The target is the tail fiber protein of Bifidobacterium imperatoris.

Target sequence: MGARPHTLRDSLTQSSVSFTGPYAMNVRLMRIGRIVIAVGQPSPSSSYVTGELKATEKIPEGYRPAINGAILFVSNNGGAVGSWYIDSDGSITIRGKADKGYFQTCTGSWLTA

Starting minibinder: DDAMLKIIEKQYKEMKKIYELLVEEYEEFKDDDDDDDDDEIEAKFIAMIRALRSDMRMLRRLIRKYRRKR

Every structure here is a prediction, and every verdict on binding is computed from the modelled interface rather than measured.

We begin with I18->Q in the binder's first helix, where isoleucine rests against the target's S109, W110 and L111. When introduced into this binder, the substitution is predicted to impair binding severely. Glutamine keeps the same neighbours and even donates or accepts a hydrogen bond with S109, but binder L21 loses its contact with target I35. A new hydrogen bond is probably poor payment for putting an amide on a largely hydrophobic patch. The starting design remains our baseline.

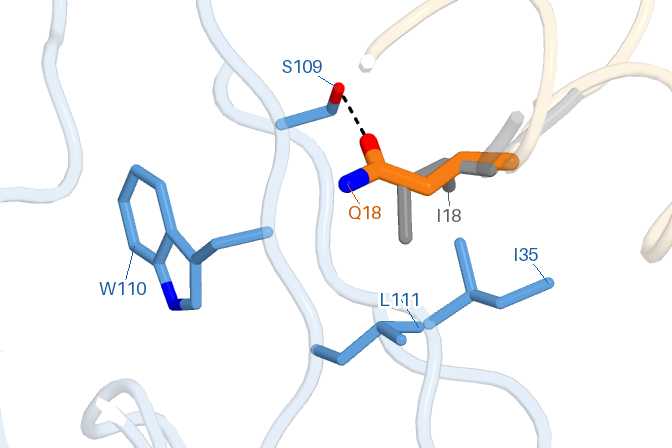
I18->Q, with the old side chain in gray, the new one in orange, and target residues I35, S109, W110 and L111 in blue. Each close-up shows one of several predicted models, with close polar atoms joined by dashes; only those that persist from model to model count as bonds in the text.

Now take M58->L with L59->Q, both in the second helix. The methionine lies against target T107, and the leucine against target F73. In their presence, predicted binding appears essentially unaffected. L58 only grazes the target's S75 and T107, and Q59 its F73 and T107. Binder D55 loses a hydrogen bond to T107, while binder M48 picks up target I35. Either these changes offset one another or the original contacts contribute little. We keep the baseline.

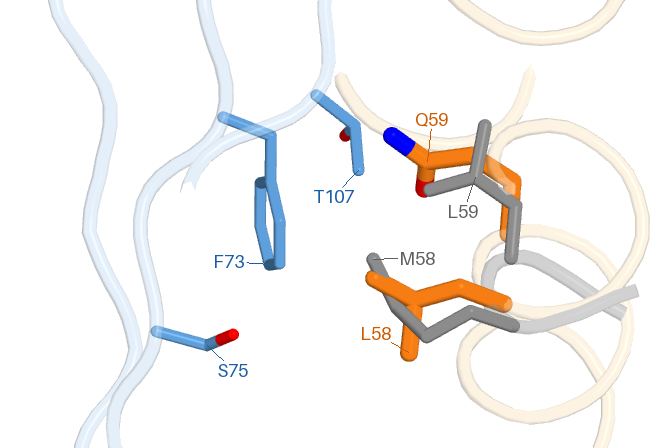
M58->L and L59->Q beside target F73, S75 and T107.

K44->A shortens a well-connected side chain in the second helix. This lysine hydrogen-bonds to the target's Q14, S16 and the backbone of S15, and leans on M30 and I32. For this mutant, binding probably persists unchanged. Alanine still touches Q14 and I32, but makes none of the hydrogen bonds. Presumably those bonds do little more than replace ones the same groups could make with water. The lysine stays.

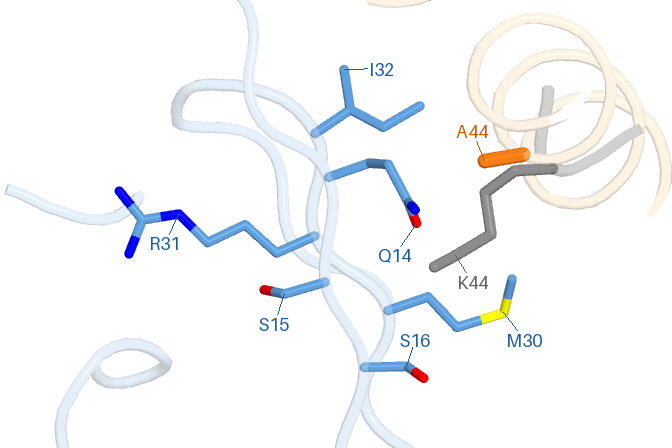
K44->A with target Q14, S15, S16, M30 and I32.

Back in the first helix, we pair Q11->L with F29->M. The glutamine hydrogen-bonds to the backbone of target I71 and lies against I71 and F73, while the phenylalanine just brushes target L12. Upon these substitutions, the complex is predicted to form far less readily. The model cannot place the binder reliably, so we have no new contacts to read. Leucine cannot satisfy a backbone polar group, which may matter, but the methionine could share the blame.

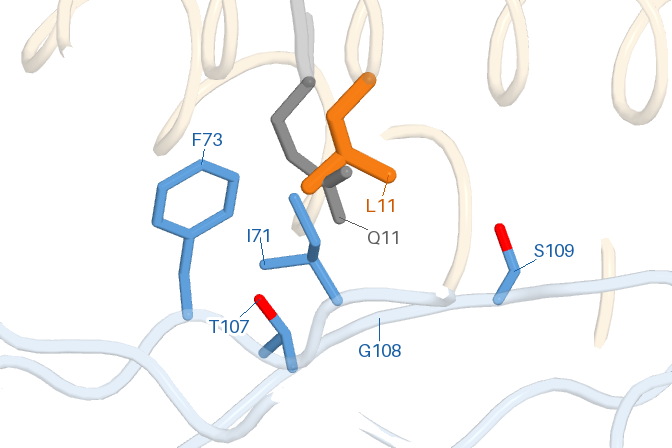
Q11->L near target I71, F73 and T107.

The next mutant combines L22->I, at a first-helix leucine touching target I35, with K44->P, at the lysine that reaches target Q14, S15 and S16. In comparison to the baseline, it shows a large loss of predicted affinity, and no dependable binding mode emerges. Since alanine is tolerated at 44, the missing lysine contacts are an unlikely cause. Proline's tendency to disrupt helices is a better suspect, though we cannot clear the isoleucine.

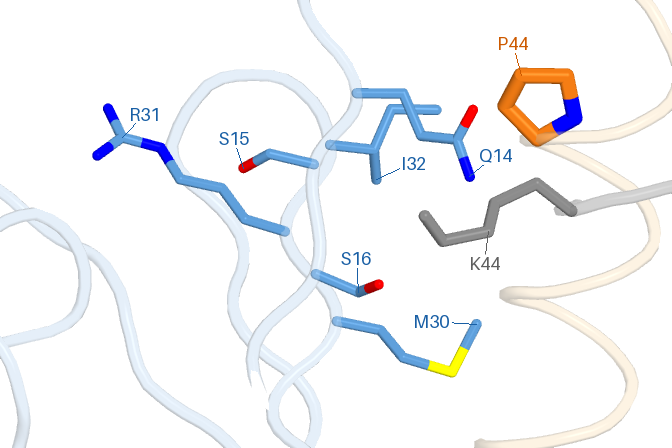
K44->P beside target Q14, S15, S16, M30 and I32.

Consider L52->Y with K65->R, both in the second helix. The leucine sits on target I37, and the lysine only skims target G78 and G79. Adding this pair should make binding much weaker. Again the binder's placement is uncertain. Lysine to arginine is a mild change at a marginal contact, so my guess is that tyrosine is too bulky for the space beside I37.

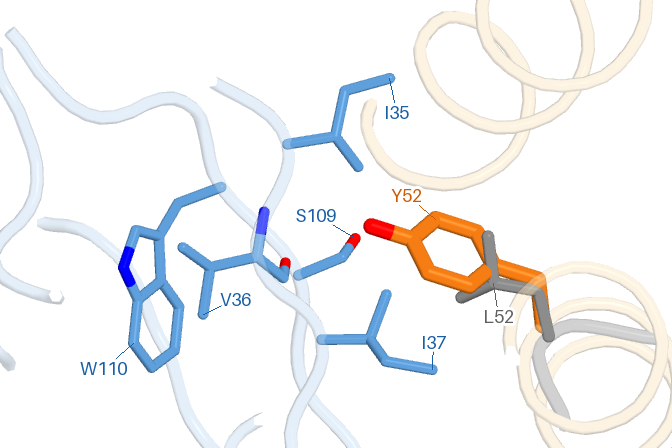
L52->Y, laid onto the earlier design's pose, near target I35, I37, S109 and W110.

We return to the binder methionine that touches target T107, this time with M58->F alone. When introduced, this substitution improves predicted binding. The ring keeps T107 and extends to target S75. Binder M48 gains target I35 and binder L59 gains T107, although D55 gives up its hydrogen bond to that threonine. A broad, rigid ring plausibly covers this part of the sheet better than methionine or leucine does. This mutant becomes the baseline, and F58 is carried forward.

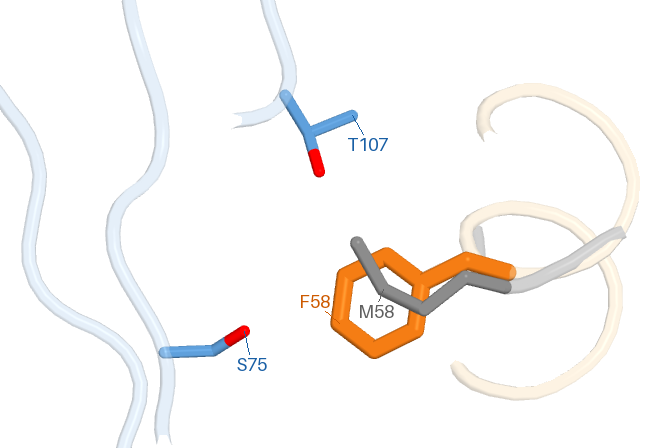
M58->F with target S75 and T107.

One helical turn away is D55->Q, at an aspartate that now simply rests against target T107. In the presence of glutamine, modelled binding appears about the same. The longer side chain keeps T107 and hydrogen-bonds to the target backbone at A38 and G108, while binder K44 loses its packing against target Q14. The cost of stripping water from these polar groups may cancel what the new bonds provide. We keep the aspartate.

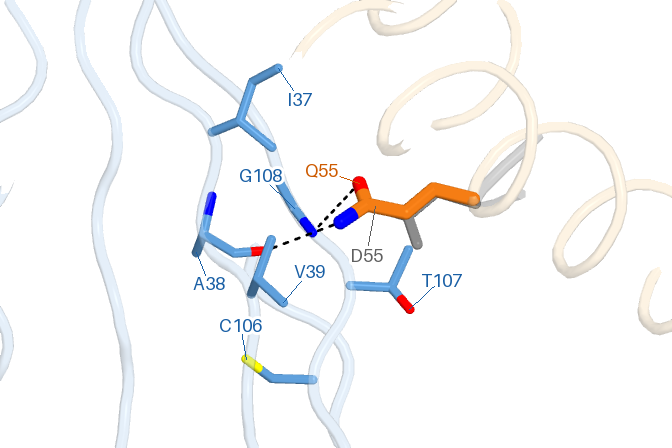
D55->Q among target A38, C106, T107 and G108.

Now we combine K44->N and D55->S, replacing the lysine that engages target Q14, S15, S16, M30 and I32, and the aspartate on target T107. For this mutant, binding probably deteriorates sharply. Asparagine retains only a hydrogen bond to Q14. Serine hydrogen-bonds to T107, but binder L59 loses touch with that residue. Each position has tolerated another substitution, so the contacts explain little. Both newcomers favor helices less than alanine or glutamine do, which might contribute.

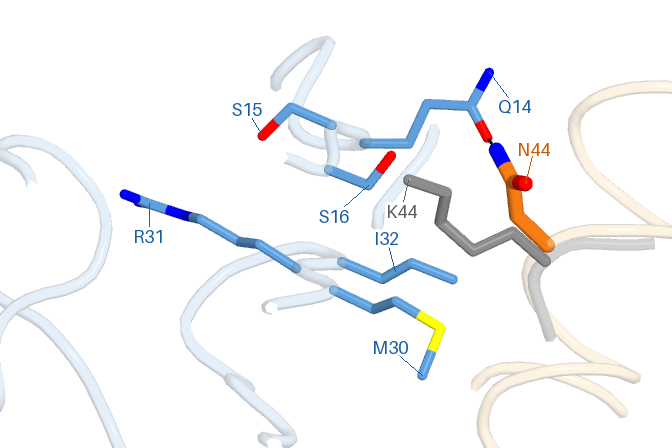
K44->N beside target Q14, S15, S16, M30 and I32.

L59->V changes a binder leucine that, in this baseline, touches both F73 and T107 on the target. Upon this substitution, the complex is expected to form less readily. Valine loses F73 and hardly reaches T107, and binder M15 loses target G108. Shorter reach may be part of the story, but glutamine also made little contact here, without an overall penalty in its double mutant. Valine's beta branching, awkward in a helix, or the presence of F58 next door could make the difference.

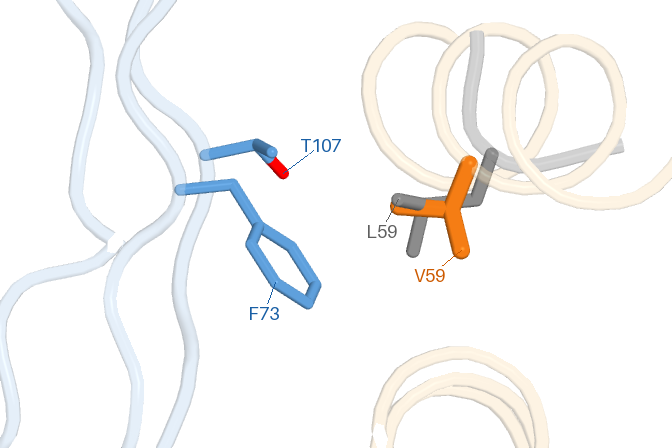
L59->V with target F73 and T107.

Next come I18->A and D55->H, one in each helix. The isoleucine currently touches target S109 and W110, and the aspartate touches target T107. Compared with the baseline, this binder shows a steep drop in predicted affinity, with no trustworthy pose. Removing hydrophobic bulk at 18 would fit what we saw with glutamine there, although histidine could also crowd the surface around T107.

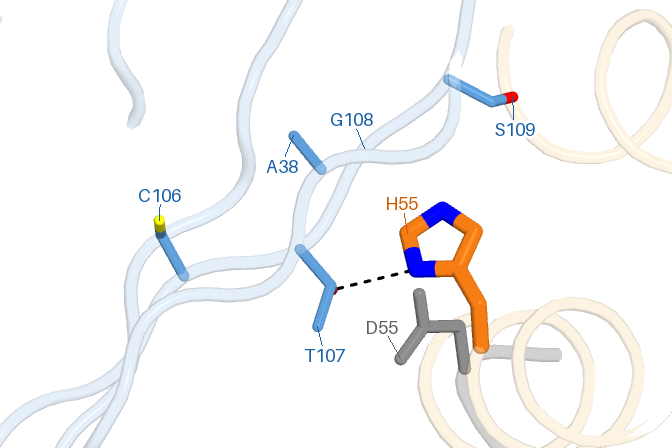
D55->H near target A38, T107, G108 and S109.

M48->L and F58->A both lie along the second helix. The methionine nestles among the target's M30, R31, I32, I35 and I37, while the phenylalanine covers target S75 and T107. Adding these substitutions should weaken binding greatly. The model no longer settles on a complex. Alanine removes a ring that helped, and branched leucine may not fit where flexible methionine does, but this mutant cannot separate those effects.

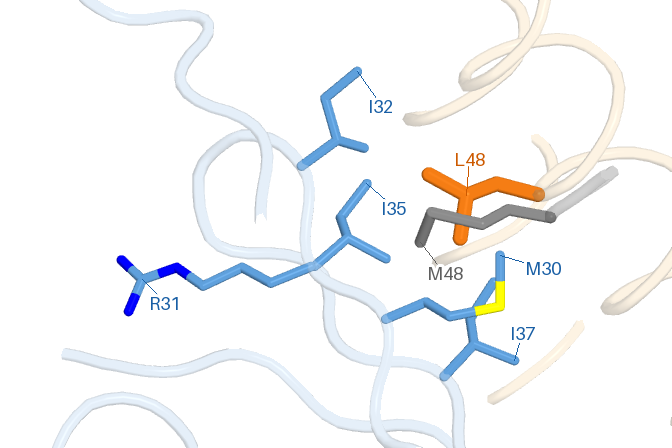
M48->L among target M30, R31, I32, I35 and I37.

Now F29->D joins L52->D. In this baseline the phenylalanine lies along target R9, and the leucine still sits on target I37. When introduced together, these substitutions are predicted to impair binding badly, and the binder's position becomes uncertain. An aspartate at 29 could in principle pair with the arginine. One at 52, however, would put a charge against a hydrophobic side chain, which I suspect is the larger problem.

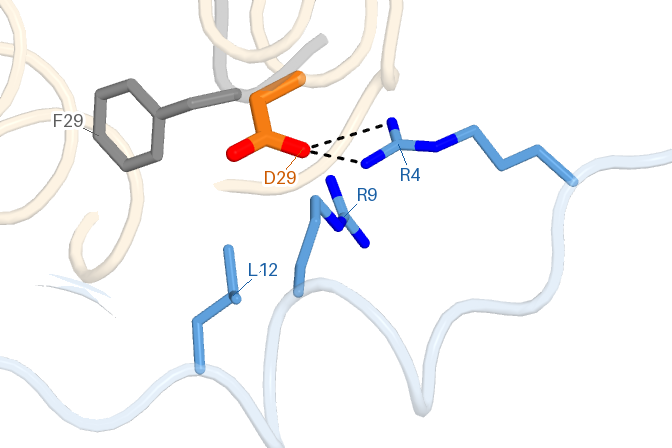
F29->D near target R4, R9 and L12.

I41->V trims a single carbon from a second-helix residue that only brushes target Q14. In its presence, predicted binding appears diminished. Valine makes glancing contact with target L12 and Q14. Binder K44 loses its hydrogen bond to target S16, while binder Q11 regains the one to target I71. Given that K44's bonds seemed dispensable, these contacts do not really explain the decline. The baseline stands.

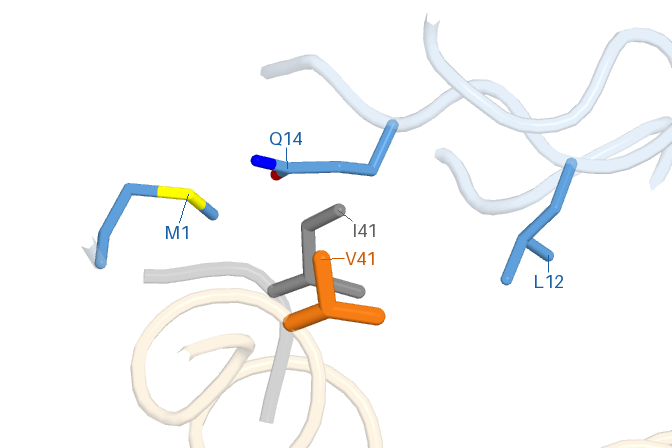
I41->V with target M1, L12 and Q14.

L21->A shortens a first-helix leucine that touches target I35. For this mutant, binding probably deteriorates a great deal. Alanine has no lasting contact with the target, and binder K44 comes away from target M30. The Q11 hydrogen bond to target I71 reappears here too, evidently without rescuing anything. The leucine may fill space beside I35, or support the binder's own helix packing.

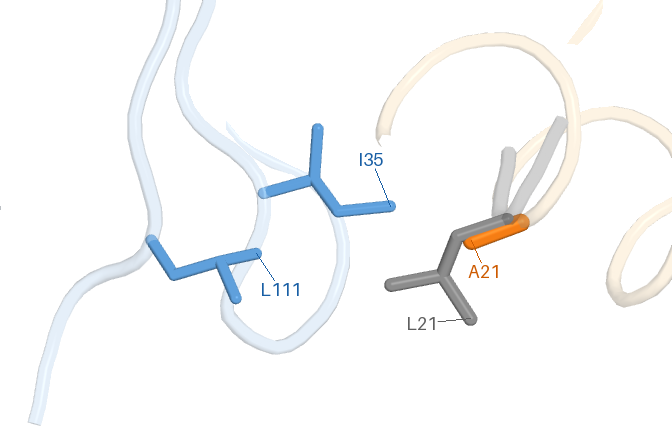
L21->A near target I35 and L111.

K44->R keeps the positive charge of the lysine that hydrogen-bonds to target Q14, S15 and S16. Upon this substitution, the modelled complex forms much less readily. Arginine makes none of those bonds, lying instead against the target's L12, S15 and I32. At the other helix, binder Q11 gains its hydrogen bond to target I71 but loses its packing there. Alanine gave up the lysine's bonds harmlessly, so the likelier trouble is accommodating the bulky guanidinium group.

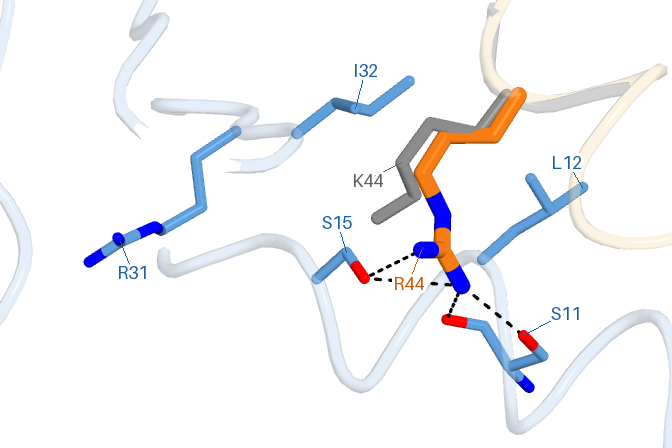
K44->R, with the old binder laid onto the new pose, near target L12, S15, R31 and I32.

Staying with the same baseline, we try L21->S and E25->Y in the first helix. The leucine touches target I35, and the glutamate has no consistent partner on the target. In comparison to the baseline, this mutant shows a large predicted loss of affinity. Serine scarcely reaches I35, and tyrosine takes over that contact. As with alanine, shrinking position 21 accompanies a heavy penalty, which suggests that leucine does more than merely touch I35. The tyrosine's own effect is unknown.

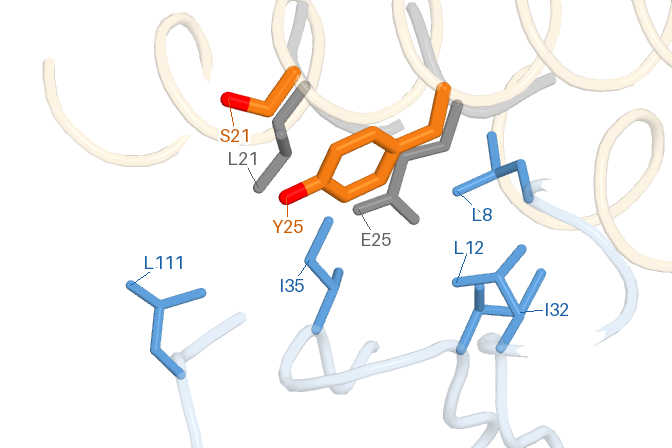
L21->S and E25->Y near target L8, I32, I35 and L111.

Then we have E25->L with A47->E. The glutamate at 25 makes no stable target contact, and the alanine, in the second helix, just grazes target M30. Adding these substitutions should make binding tighter. L25 now rests on target L8, while E47 forms a salt bridge with target R28 and lies against M30. Binder D32 gains a hydrogen bond to the backbone of L8, and Q11 recovers its bond to target I71. Some contacts go, including binder L21 with target I35 and binder L59 with target T107, so L21's value may be partly structural. Leucine against leucine and glutamate against arginine both make chemical sense, but neither substitution can be credited alone. Both are carried forward.

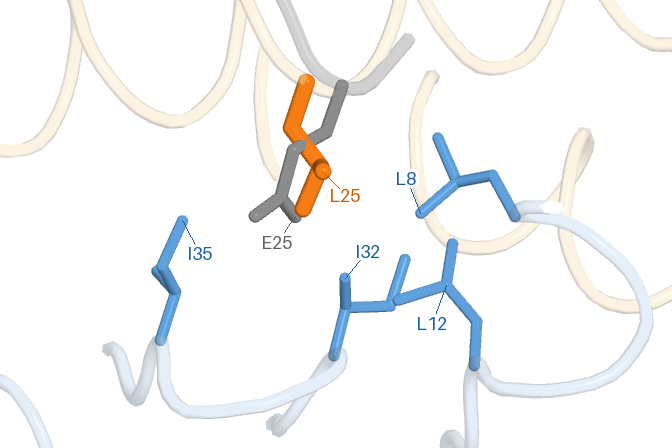
E25->L near target L8, L12, I32 and I35.

That gives us the best design overall, carrying E25->L, A47->E and M58->F. Its interface is modelled with confidence, and its predicted binding is far better than that of the starting design.

Final sequence: DDAMLKIIEKQYKEMKKIYELLVELYEEFKDDDDDDDDDEIEAKFIEMIRALRSDMRFLRRLIRKYRRKR

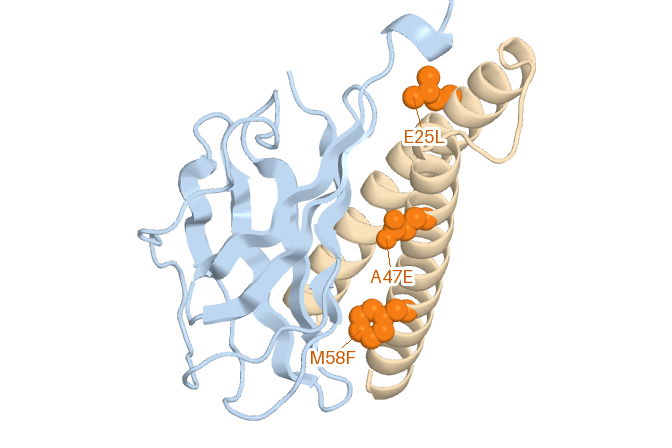
The final complex, with the target in pale blue, the binder in pale orange, and side chains that differ from the start as orange spheres.

So what does this target want? The predictions favor hydrophobic side chains of the right size laid across its strands. The clearest single-substitution evidence supports isoleucine at binder position 18, against target S109, W110 and L111, leucine at 21, near target I35, and phenylalanine at 58, over target S75 and T107. Leucine at 59 and isoleucine at 41 both fare better than valine. Binder M48 and L52, on the patch around target I37, and Q11, at target I71 and F73, also look worth keeping, though they were changed only in pairs.

Around that core, the predictions favor leucine at 25, facing target L8, together with glutamate at 47, facing target R28. In the final model, the binder's D33 and D34 also form salt bridges with target R9. Position 44 accepts lysine or alanine, and 55 accepts aspartate or glutamine.

The things to avoid are a polar residue at 18, a small one at 21, arginine at 44, and probably proline in the second helix or charge and extra bulk at 52. Above all, the predictions give little reason to trade a well-fitting hydrophobic contact for an extra hydrogen bond.